The target is MgrA from Brachyspira, a transcriptional regulator of the helix-turn-helix type. The site of interest is mostly helical and mixes aromatic and aliphatic side chains with acidic and polar ones. The binder is a nanobody. Every structure and binding outcome described here is a computer prediction, and none has been measured in the laboratory.

Target sequence: MENFIIGKLIKQLHIALENNFNKFSKKYKLTSSQMDILIFLIHNENKIVNQRDIENFLSLSNPTIAGTLLRLEKKGFIIRKISSKDKRYKEIYLTDKSRELKDIIFKYIRDNDNKMFLNMSEEEKENLKNIITKILNNIQK

Starting nanobody: QLQLVESGGGLVQAGGSMRLSCAASRNIELFTTGWHRQAPGKQRELVAKIEFGELTYADSVKGRFTISRDNTKNTVYLQMNSLKVEDTAVYYCAADASYRGPLYWGQGTQVTVSS

Computed backbone of the complex, before any changes:
């Protein structure tokens, strides 16, 4: 077995996970990009978050953050207000509609993890975590 | 992109103290940030993390190590007191943006505790 076969399997795994996430998002009439931003906001709900924060932290292929926020606002998931501290930025607040999705999203994440690791021991999961981390460290030098 | 640079490692005698710093290239207030370590021949393990303002410590360092963050300097610290030979490892700073976001690692700093 050549090492490049493992890279192909990792790509296939990524595609499968992305497809599942897209199906989940579509069930709630959201794109994957919209759901990603919503998940980020839910994760940070105890803090005041502005558009610059999202741009700084979600630099992974979300080129239209402003457009995605507008869509989430139109769908009633967020409210945007001009910051009293810096009028160049809008502060972003979750609505009750978004908070209703919180448990559903966390259930999805948990169920997805359980499905991924079905019939795997705790030792196997820990070994996999360590192996993946090592590979990432090697690639990200 | 987020860059993380660790500093403050080195040689210290058992019972001593040392403070590690992790300077981030941009604001990390909303990241889950923390420290991991890898001793020779062992797996990398979590040492301490800050997640939503909550602090988590590995049992092996609880009461001896303190993690903190200065958001004005974009820096995460690990204060290590009562150091033991078993704390000898390469210490890595990590920052996690979100559930589906990237995981960033520093290049590590060596901590060596001599008896």
């Amino acid at each position: 077995m050549e090492n490049f076969i493992i890279g192909k399997l990792i790509k296939q795994l990524h595609i499968a996970l992305e497809n599942n996430f897209n199906k989940f998002s579509k069930k709630y009439k959201l794109t994957s990009s919209q759901m990603d931003i919503l998940i980020f906001l839910i994760h940070n709900e105890n803090k005041i978050v502005n558009q610059r924060d999202i741009e700084n932290f979600l630099s992974l292929s979300n080129p239209t953050i402003a457009g995605t926020l507008l869509r989430l606002e139109k769908k009633g998931f967020i409210i945007r207000k001009i910051s009293s501290k810096d009028k160049r930025y809008k502060e972003i607040y979750l609505t009750d509609k978004s908070r209703e999705l919180k448990d559903i999203i966390f259930k999805y994440i948990r169920d997805n993890d359980n499905k991924m690791f079905l019939n795997m021991s705790e030792e196997e999961k820990e070994n996999l975590k360590n192996i993946i981390t090592k590979i990432l460290n090697n690639i990200q030098k | 992109q987020l860059q993380l640079v660790e500093s403050g490692g080195g040689l210290v005698q058992a019972g001593g103290s040392m403070r590690l710093s992790c300077a981030a290239s941009r604001n990390i207030e909303l990241f889950t940030t923390g420290w991991h370590r890898q001793a020779p021949g062992k797996q990398r393990e979590l040492v301490a993390k800050i997640e939503f303002g909550e602090l988590t410590y590995a049992d092996s360092v609880k009461g001896r190590f303190t993690i903190s963050r200065d958001n004005t300097k974009n820096t995460v610290y690990l204060q290590m007191n009562s150091l033991k030979v078993e704390d000898t490892a390469v210490y890595y700073c990590a920052a996690d943006a979100s559930y589906r976001g990237p995981l960033y690692w520093g290049q590590g700093t060596q901590v060596t505790v001599s008896s």

Residues are numbered sequentially along each chain, not by an antibody scheme. In the starting nanobody's CDR1, Arg26 hydrogen-bonds to the target's Asn56 and Ser59, while Leu30 and Phe31 rest on target Phe57. Phe52 of CDR2 lies against target His43 and Asn44. In CDR3, Tyr99 meets target Ile39 and Ile109, and Arg100 forms salt bridges with target Glu18 and Asp36.

Each mutant is made from the best design so far, called the baseline, and is compared with it.

## Mutant 1: L30F

L30F in CDR1 is predicted to improve binding. Leucine here touches the target's Asn44, Lys47, Val49, Asp53 and Phe57. Phenylalanine trades Val49 for Phe40 and keeps the rest, so its ring meets both target phenylalanines, an aromatic pairing that may explain the gain. Binder Ser98 also comes to rest on target Phe57, and binder Tyr99 on target Phe21. This mutant becomes the baseline.

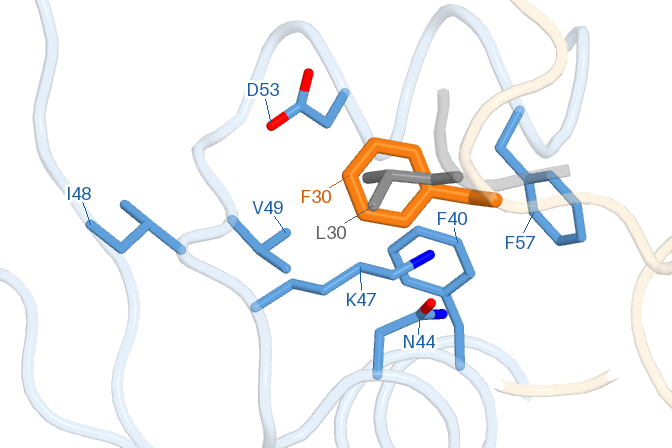
L30F near target Phe40, Asn44, Lys47 and Phe57, with the old side chain gray, the new one orange and target residues blue. Each close-up shows one of several predicted models, with close polar atoms joined by dashes; the description keeps to bonds found in a majority of the models.

## Mutant 2: R100F

The CDR3 replacement R100F is predicted to diminish binding sharply. Arginine pairs with target Glu18 and Asp36 and lies against target Phe21, whereas the mutant cannot be placed reliably on the target. A neutral ring cannot form salt bridges, which is the likely problem. The baseline keeps Arg100.

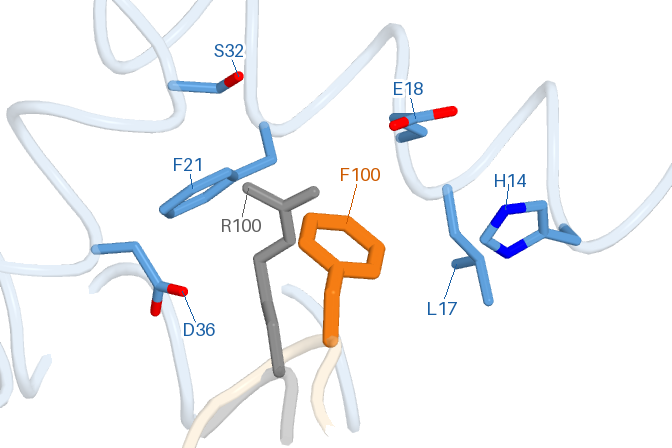
R100F beside target Glu18, Phe21 and Asp36.

## Mutant 3: R100Y

R100Y is predicted to impair binding severely, and is set aside. No dependable binding arrangement emerges. Tyrosine adds a hydroxyl that could donate a hydrogen bond, but this is apparently no substitute for a positive charge beside the target's carboxylates.

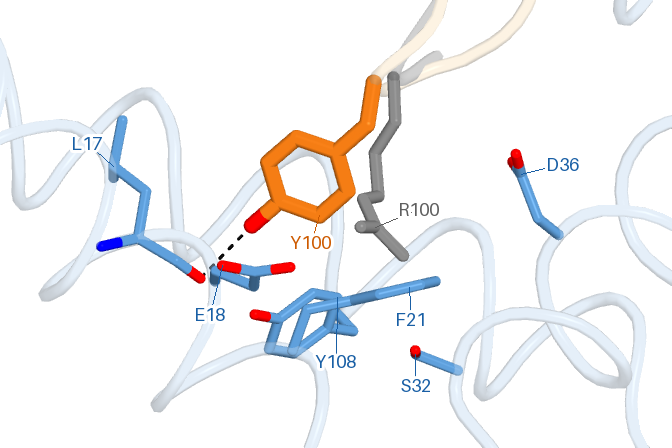
R100Y with target Glu18, Phe21, Asp36 and Tyr108.

## Mutant 4: Y99F

With Y99F in CDR3, predicted binding is about the same. In the baseline, the tyrosine sits against target Phe21, Tyr108 and Ile109 and hydrogen-bonds to target Asn112. Phenylalanine preserves the packing and loses the hydrogen bond, which suggests that the ring matters more than the hydroxyl. Tyr99 stays.

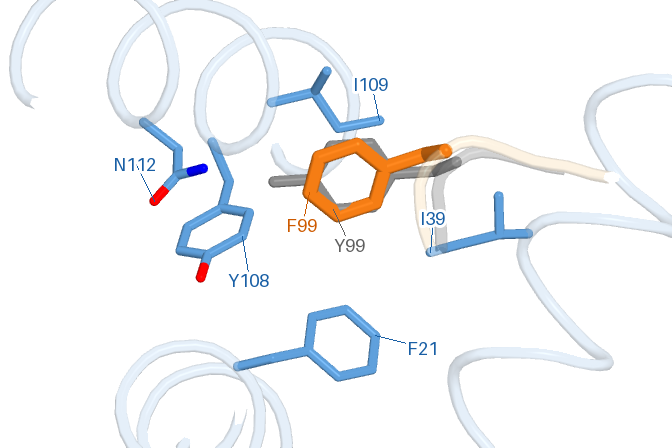
Y99F among target Phe21, Tyr108, Ile109 and Asn112.

## Mutant 5: S98V and R100F

Together, S98V and R100F are predicted to diminish binding greatly. The baseline's Ser98 touches target Phe57 and its Arg100 engages the acidic pair, but the mutant's position is too uncertain to assign contacts. R100F does similar damage alone, so we learn little about the valine. Neither replacement is kept.

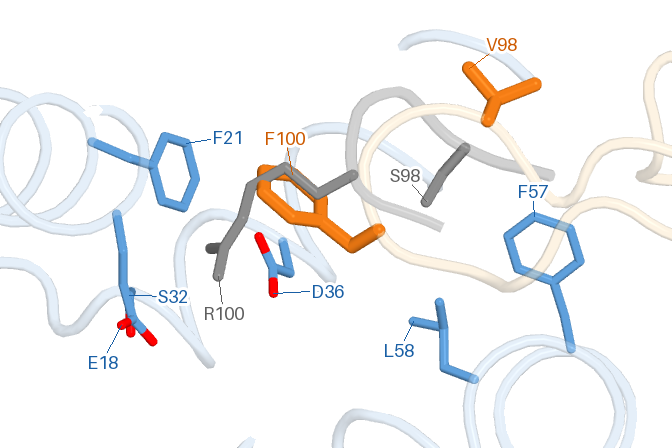
S98V and R100F near target Glu18, Phe21, Asp36 and Phe57.

## Mutant 6: F30N and Y99R

Combining F30N with Y99R is predicted to impair binding. The nanobody adopts a different pose. Its Asn30 leaves the patch that phenylalanine occupied, hydrogen-bonding instead to target Ile42, His43, Glu45 and Lys102. Its Arg99 gives up target Tyr108, Ile109 and Asn112 and forms salt bridges with Glu18 and Asp36. These polar contacts seem not to repay the lost aromatic packing, although the two replacements cannot be judged separately. The baseline stands.

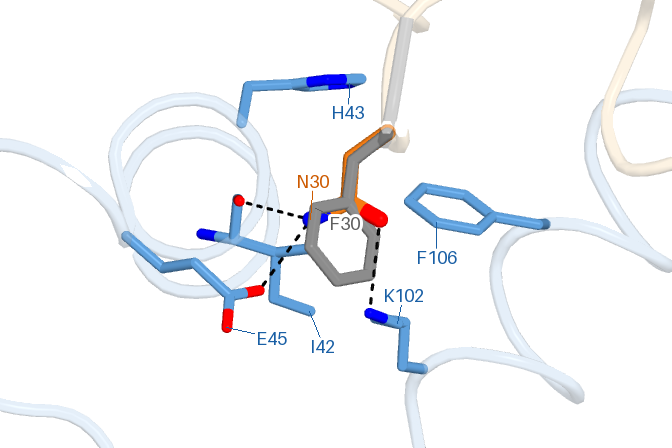
F30N near target Ile42, His43, Glu45 and Lys102, with the old binder laid onto the new pose.

## Mutant 7: F31R and R100H

The pair F31R and R100H is predicted to impair binding badly, and is not carried forward. The mutant finds no convincing placement. Binder Arg31 puts a charge where a ring rested on target Phe57, while binder His100 is shorter than arginine and mostly neutral, a poorer partner for the target's acids. Either change could contribute.

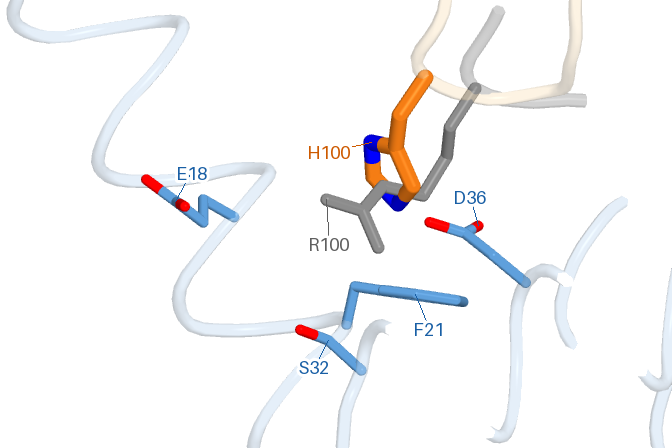
R100H beside target Glu18, Phe21, Ser32 and Asp36.

## Mutant 8: Y99W

Y99W leaves predicted binding essentially unchanged. Tryptophan keeps the contacts with target Phe21, Tyr108 and Ile109, adds Ile39 and loses the hydrogen bond to Asn112. This hydrophobic patch appears to accept a larger ring without rewarding it, and the baseline retains tyrosine.

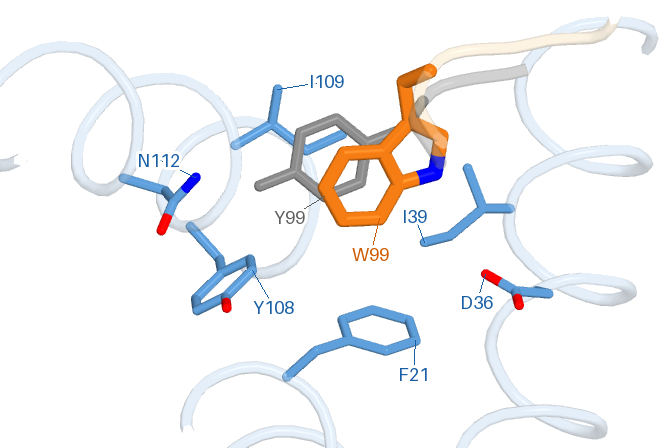
Y99W among target Phe21, Ile39, Tyr108 and Ile109.

## Mutant 9: I28V and F30L

In CDR1, I28V with F30L is predicted to diminish binding steeply, and the modelled complex becomes unreliable. F30L removes the ring that meets target Phe40, while binder Ile28 has no steady target contact to lose. Contacts alone do not explain so large a drop, since the starting design docks with Leu30. Ile28 may help to shape the loop. Both replacements are dropped.

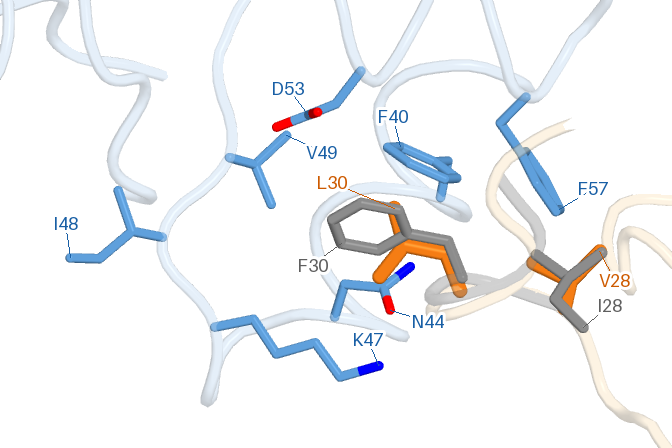
I28V and F30L near target Phe40, Asn44 and Phe57, with the mutant laid onto the earlier design's pose.

## Mutant 10: Y99I

The replacement Y99I is predicted to impair binding. Of tyrosine's partners on the target, isoleucine retains only Ile109. Elsewhere, binder Phe30 loses target Phe57, and binder Arg100 no longer packs against target Asp36. Since phenylalanine and tryptophan are tolerated, this position seems to need a broad ring, beyond simple hydrophobicity. The baseline is unchanged.

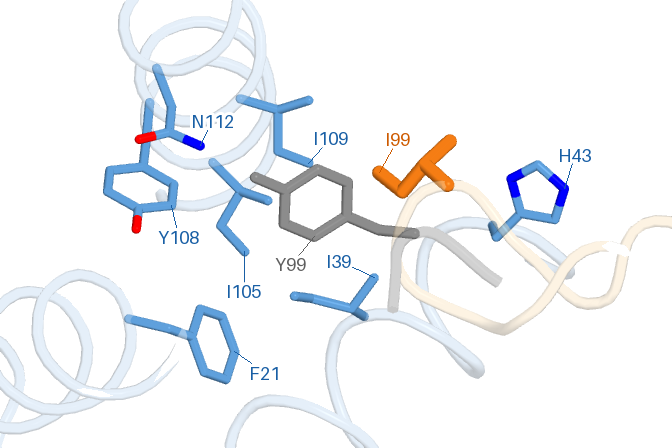
Y99I with target Phe21, Tyr108, Ile109 and Asn112.

## Mutant 11: T32L

T32L in CDR1 makes no clear difference to predicted binding. Neither threonine nor leucine holds a lasting contact with the target, so the added hydrophobic surface probably goes unused. The baseline keeps Thr32.

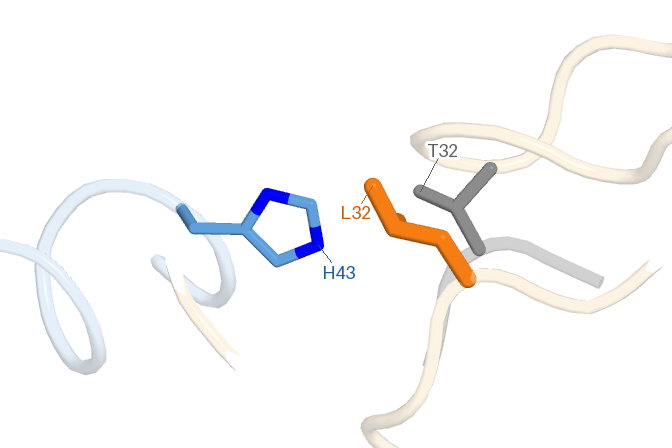
T32L shown with target His43.

## Mutant 12: F30E

F30E is predicted to diminish binding drastically. No trustworthy complex is obtained. Glutamate removes the ring from target Phe40 and Phe57 and would bring a negative charge close to target Asp53, costs that nearby Lys47 apparently cannot offset. The binder's Phe30 remains.

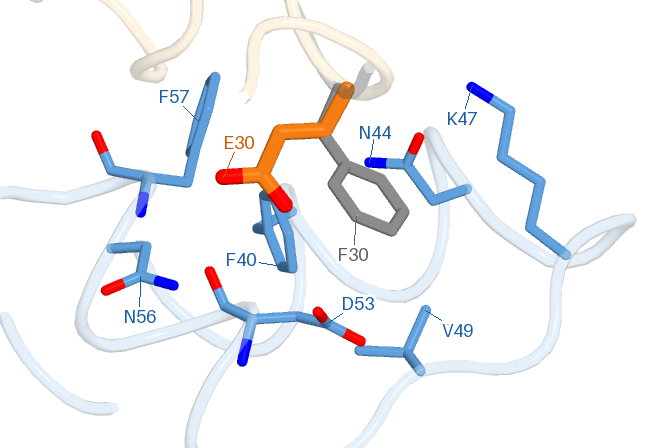
F30E near target Phe40, Lys47, Asp53 and Phe57, with the mutant laid onto the earlier design's pose.

## Mutant 13: F52N and A97S

F52N in CDR2 and A97S in CDR3 are jointly predicted to boost binding. Where binder Phe52 leaned on target His43, asparagine hydrogen-bonds to that residue's backbone. Binder Ser97 only grazes target Phe57, against which alanine packed, and binder Arg100 loses its packing with target Asp36 but keeps the salt bridge. The new hydrogen bond is a plausible source of the gain, but neither replacement is tested alone. Both enter the baseline.

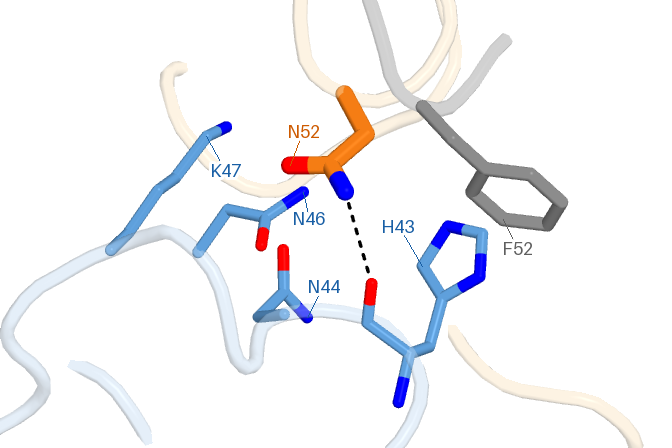
F52N beside target His43, Asn44, Asn46 and Lys47.

## Mutant 14: S98G

S98G in CDR3 is predicted to improve binding, and gives the new baseline. Local contacts explain little: serine just brushes target Leu58, and glycine just brushes target Phe57. Over in CDR1, however, Arg26 gains a hydrogen bond to target Asn56. Glycine allows backbone angles that other residues disfavor, and may let the loops settle more comfortably.

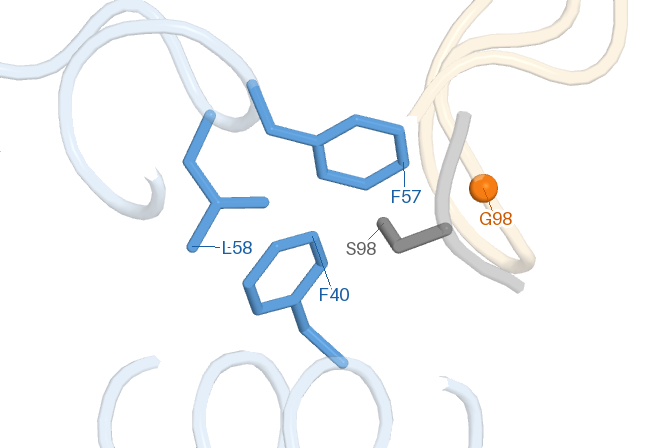
S98G near target Phe40, Phe57 and Leu58.

## Mutant 15: R26T and F31L

Making R26T and F31L together is predicted to diminish binding. The binder's short Thr26 loses arginine's hydrogen bonds to target Asn56 and Ser59, and the backbone bond from binder Asn27 to Asn56 also disappears. Binder Leu31 still rests on target Phe57. The lost polar network is the likelier cause, though this mutant does not isolate it. Neither change is adopted.

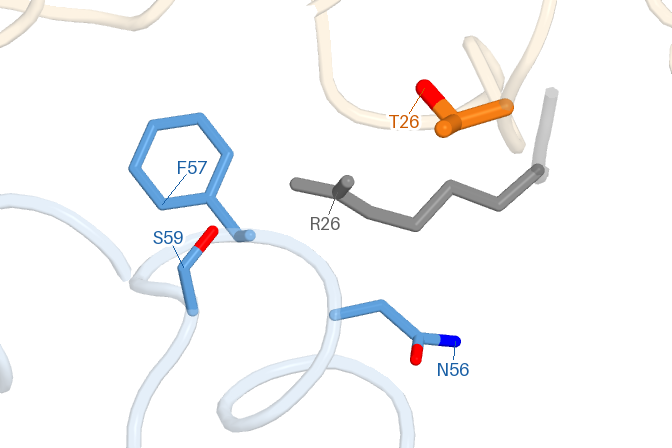
R26T with target Asn56, Phe57 and Ser59.

## Mutant 16: E51N and R100V

E51N in CDR2, combined with R100V, is predicted to impair binding heavily. Binder position 51 scarcely reaches target His43 with either side chain. Valine finds target Asp36, Ile39 and Phe57 but forms no salt bridges. Hydrogen bonds from binder Arg26, Asn27 and Asn52 are also lost, despite fresh packing elsewhere. The other mutants at position 100 point to the missing charge as the probable cause. The baseline holds.

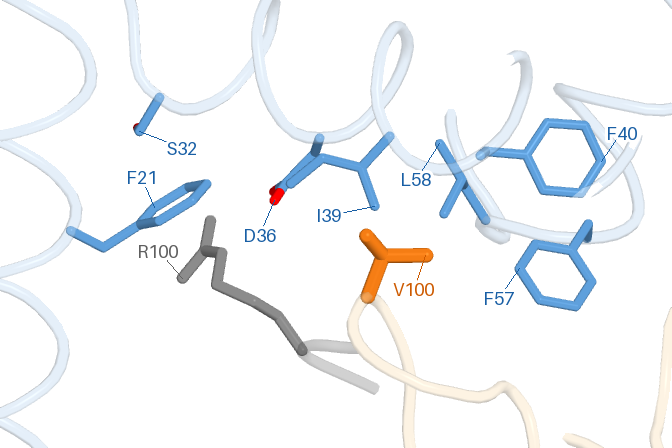
R100V among target Phe21, Asp36, Ile39 and Phe57.

## Mutant 17: G98V

G98V is predicted to diminish binding. Valine reaches target Ile39, Phe40, His43 and Phe57, where glycine hardly makes contact, and binder Phe30 regains target Phe57. Yet binder Asn27 loses its backbone hydrogen bond to target Asn56. A branched side chain may stiffen or displace CDR3 at a cost that outweighs the added packing. Gly98 stays.

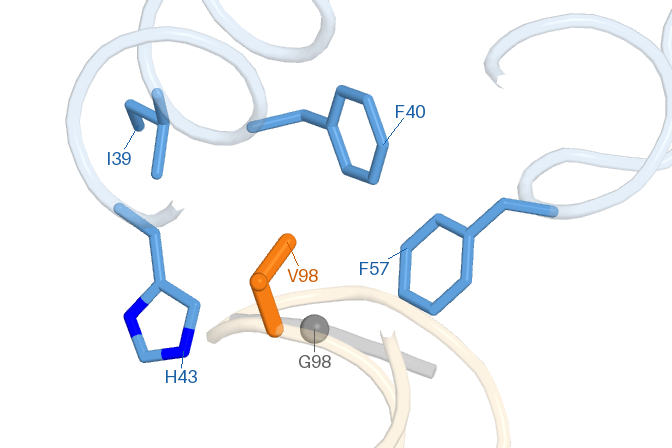
G98V beside target Ile39, Phe40, His43 and Phe57.

## Mutant 18: Y99W

On the present baseline, Y99W is predicted to leave binding much as it is. Tryptophan covers target Phe21, Tyr108 and Ile109 and exchanges the hydrogen bond to Asn112 for packing, while binder Arg100 recovers its packing with target Asp36. These changes seem to balance, and tyrosine is retained.

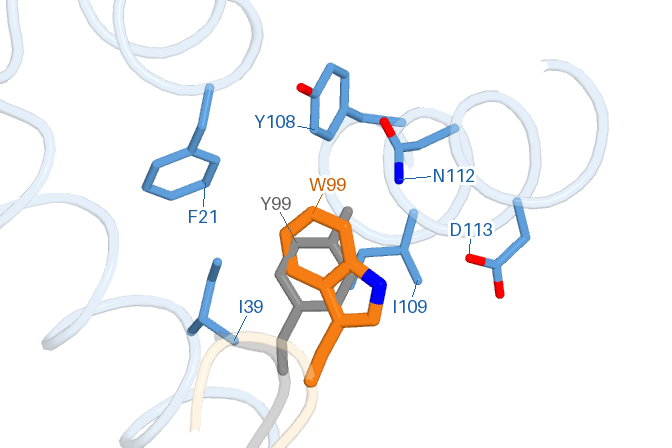
Y99W with target Phe21, Tyr108, Ile109 and Asn112.

## What the predictions favor

The best design of the series is mutant 14, which carries L30F, F52N, A97S and S98G. It is predicted to bind far better than the starting nanobody, and its interface is modelled with confidence.

Final nanobody: QLQLVESGGGLVQAGGSMRLSCAASRNIEFFTTGWHRQAPGKQRELVAKIENGELTYADSVKGRFTISRDNTKNTVYLQMNSLKVEDTAVYYCAADSGYRGPLYWGQGTQVTVSS

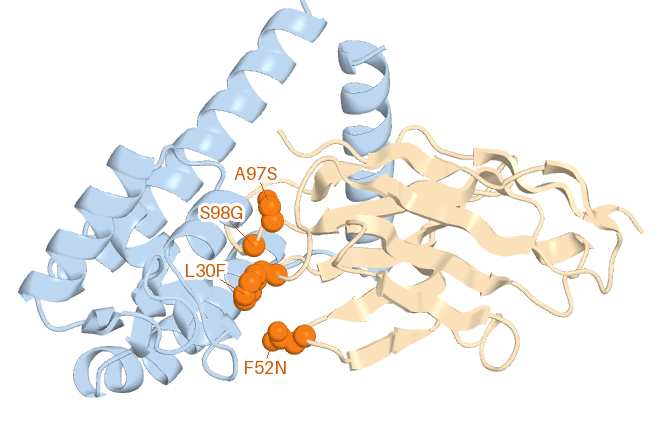
The whole final complex, with the target pale blue, the binder pale orange and the side chains that differ from the start as orange spheres.

In the binder's CDR3, the predictions favor arginine at 100, facing target Glu18 and Asp36, since every mutant lacking it fares far worse. Position 99 suits an aromatic ring against target Phe21, Tyr108 and Ile109, with tyrosine, phenylalanine and tryptophan about equal. At 98, glycine is preferred to serine or valine.

In CDR1, they favor phenylalanine at 30, beside target Phe40. Paired replacements give more tentative support to the binder's Arg26 for hydrogen bonds to target Asn56 and Ser59, its Phe31 on target Phe57, its Ile28, and its Asn52, alongside Ser97, at the backbone of target His43.

The changes to avoid in the binder, by these predictions, are removing the charge at 100, placing an acid at 30, giving up the ring at 99 and adding branched bulk at 98.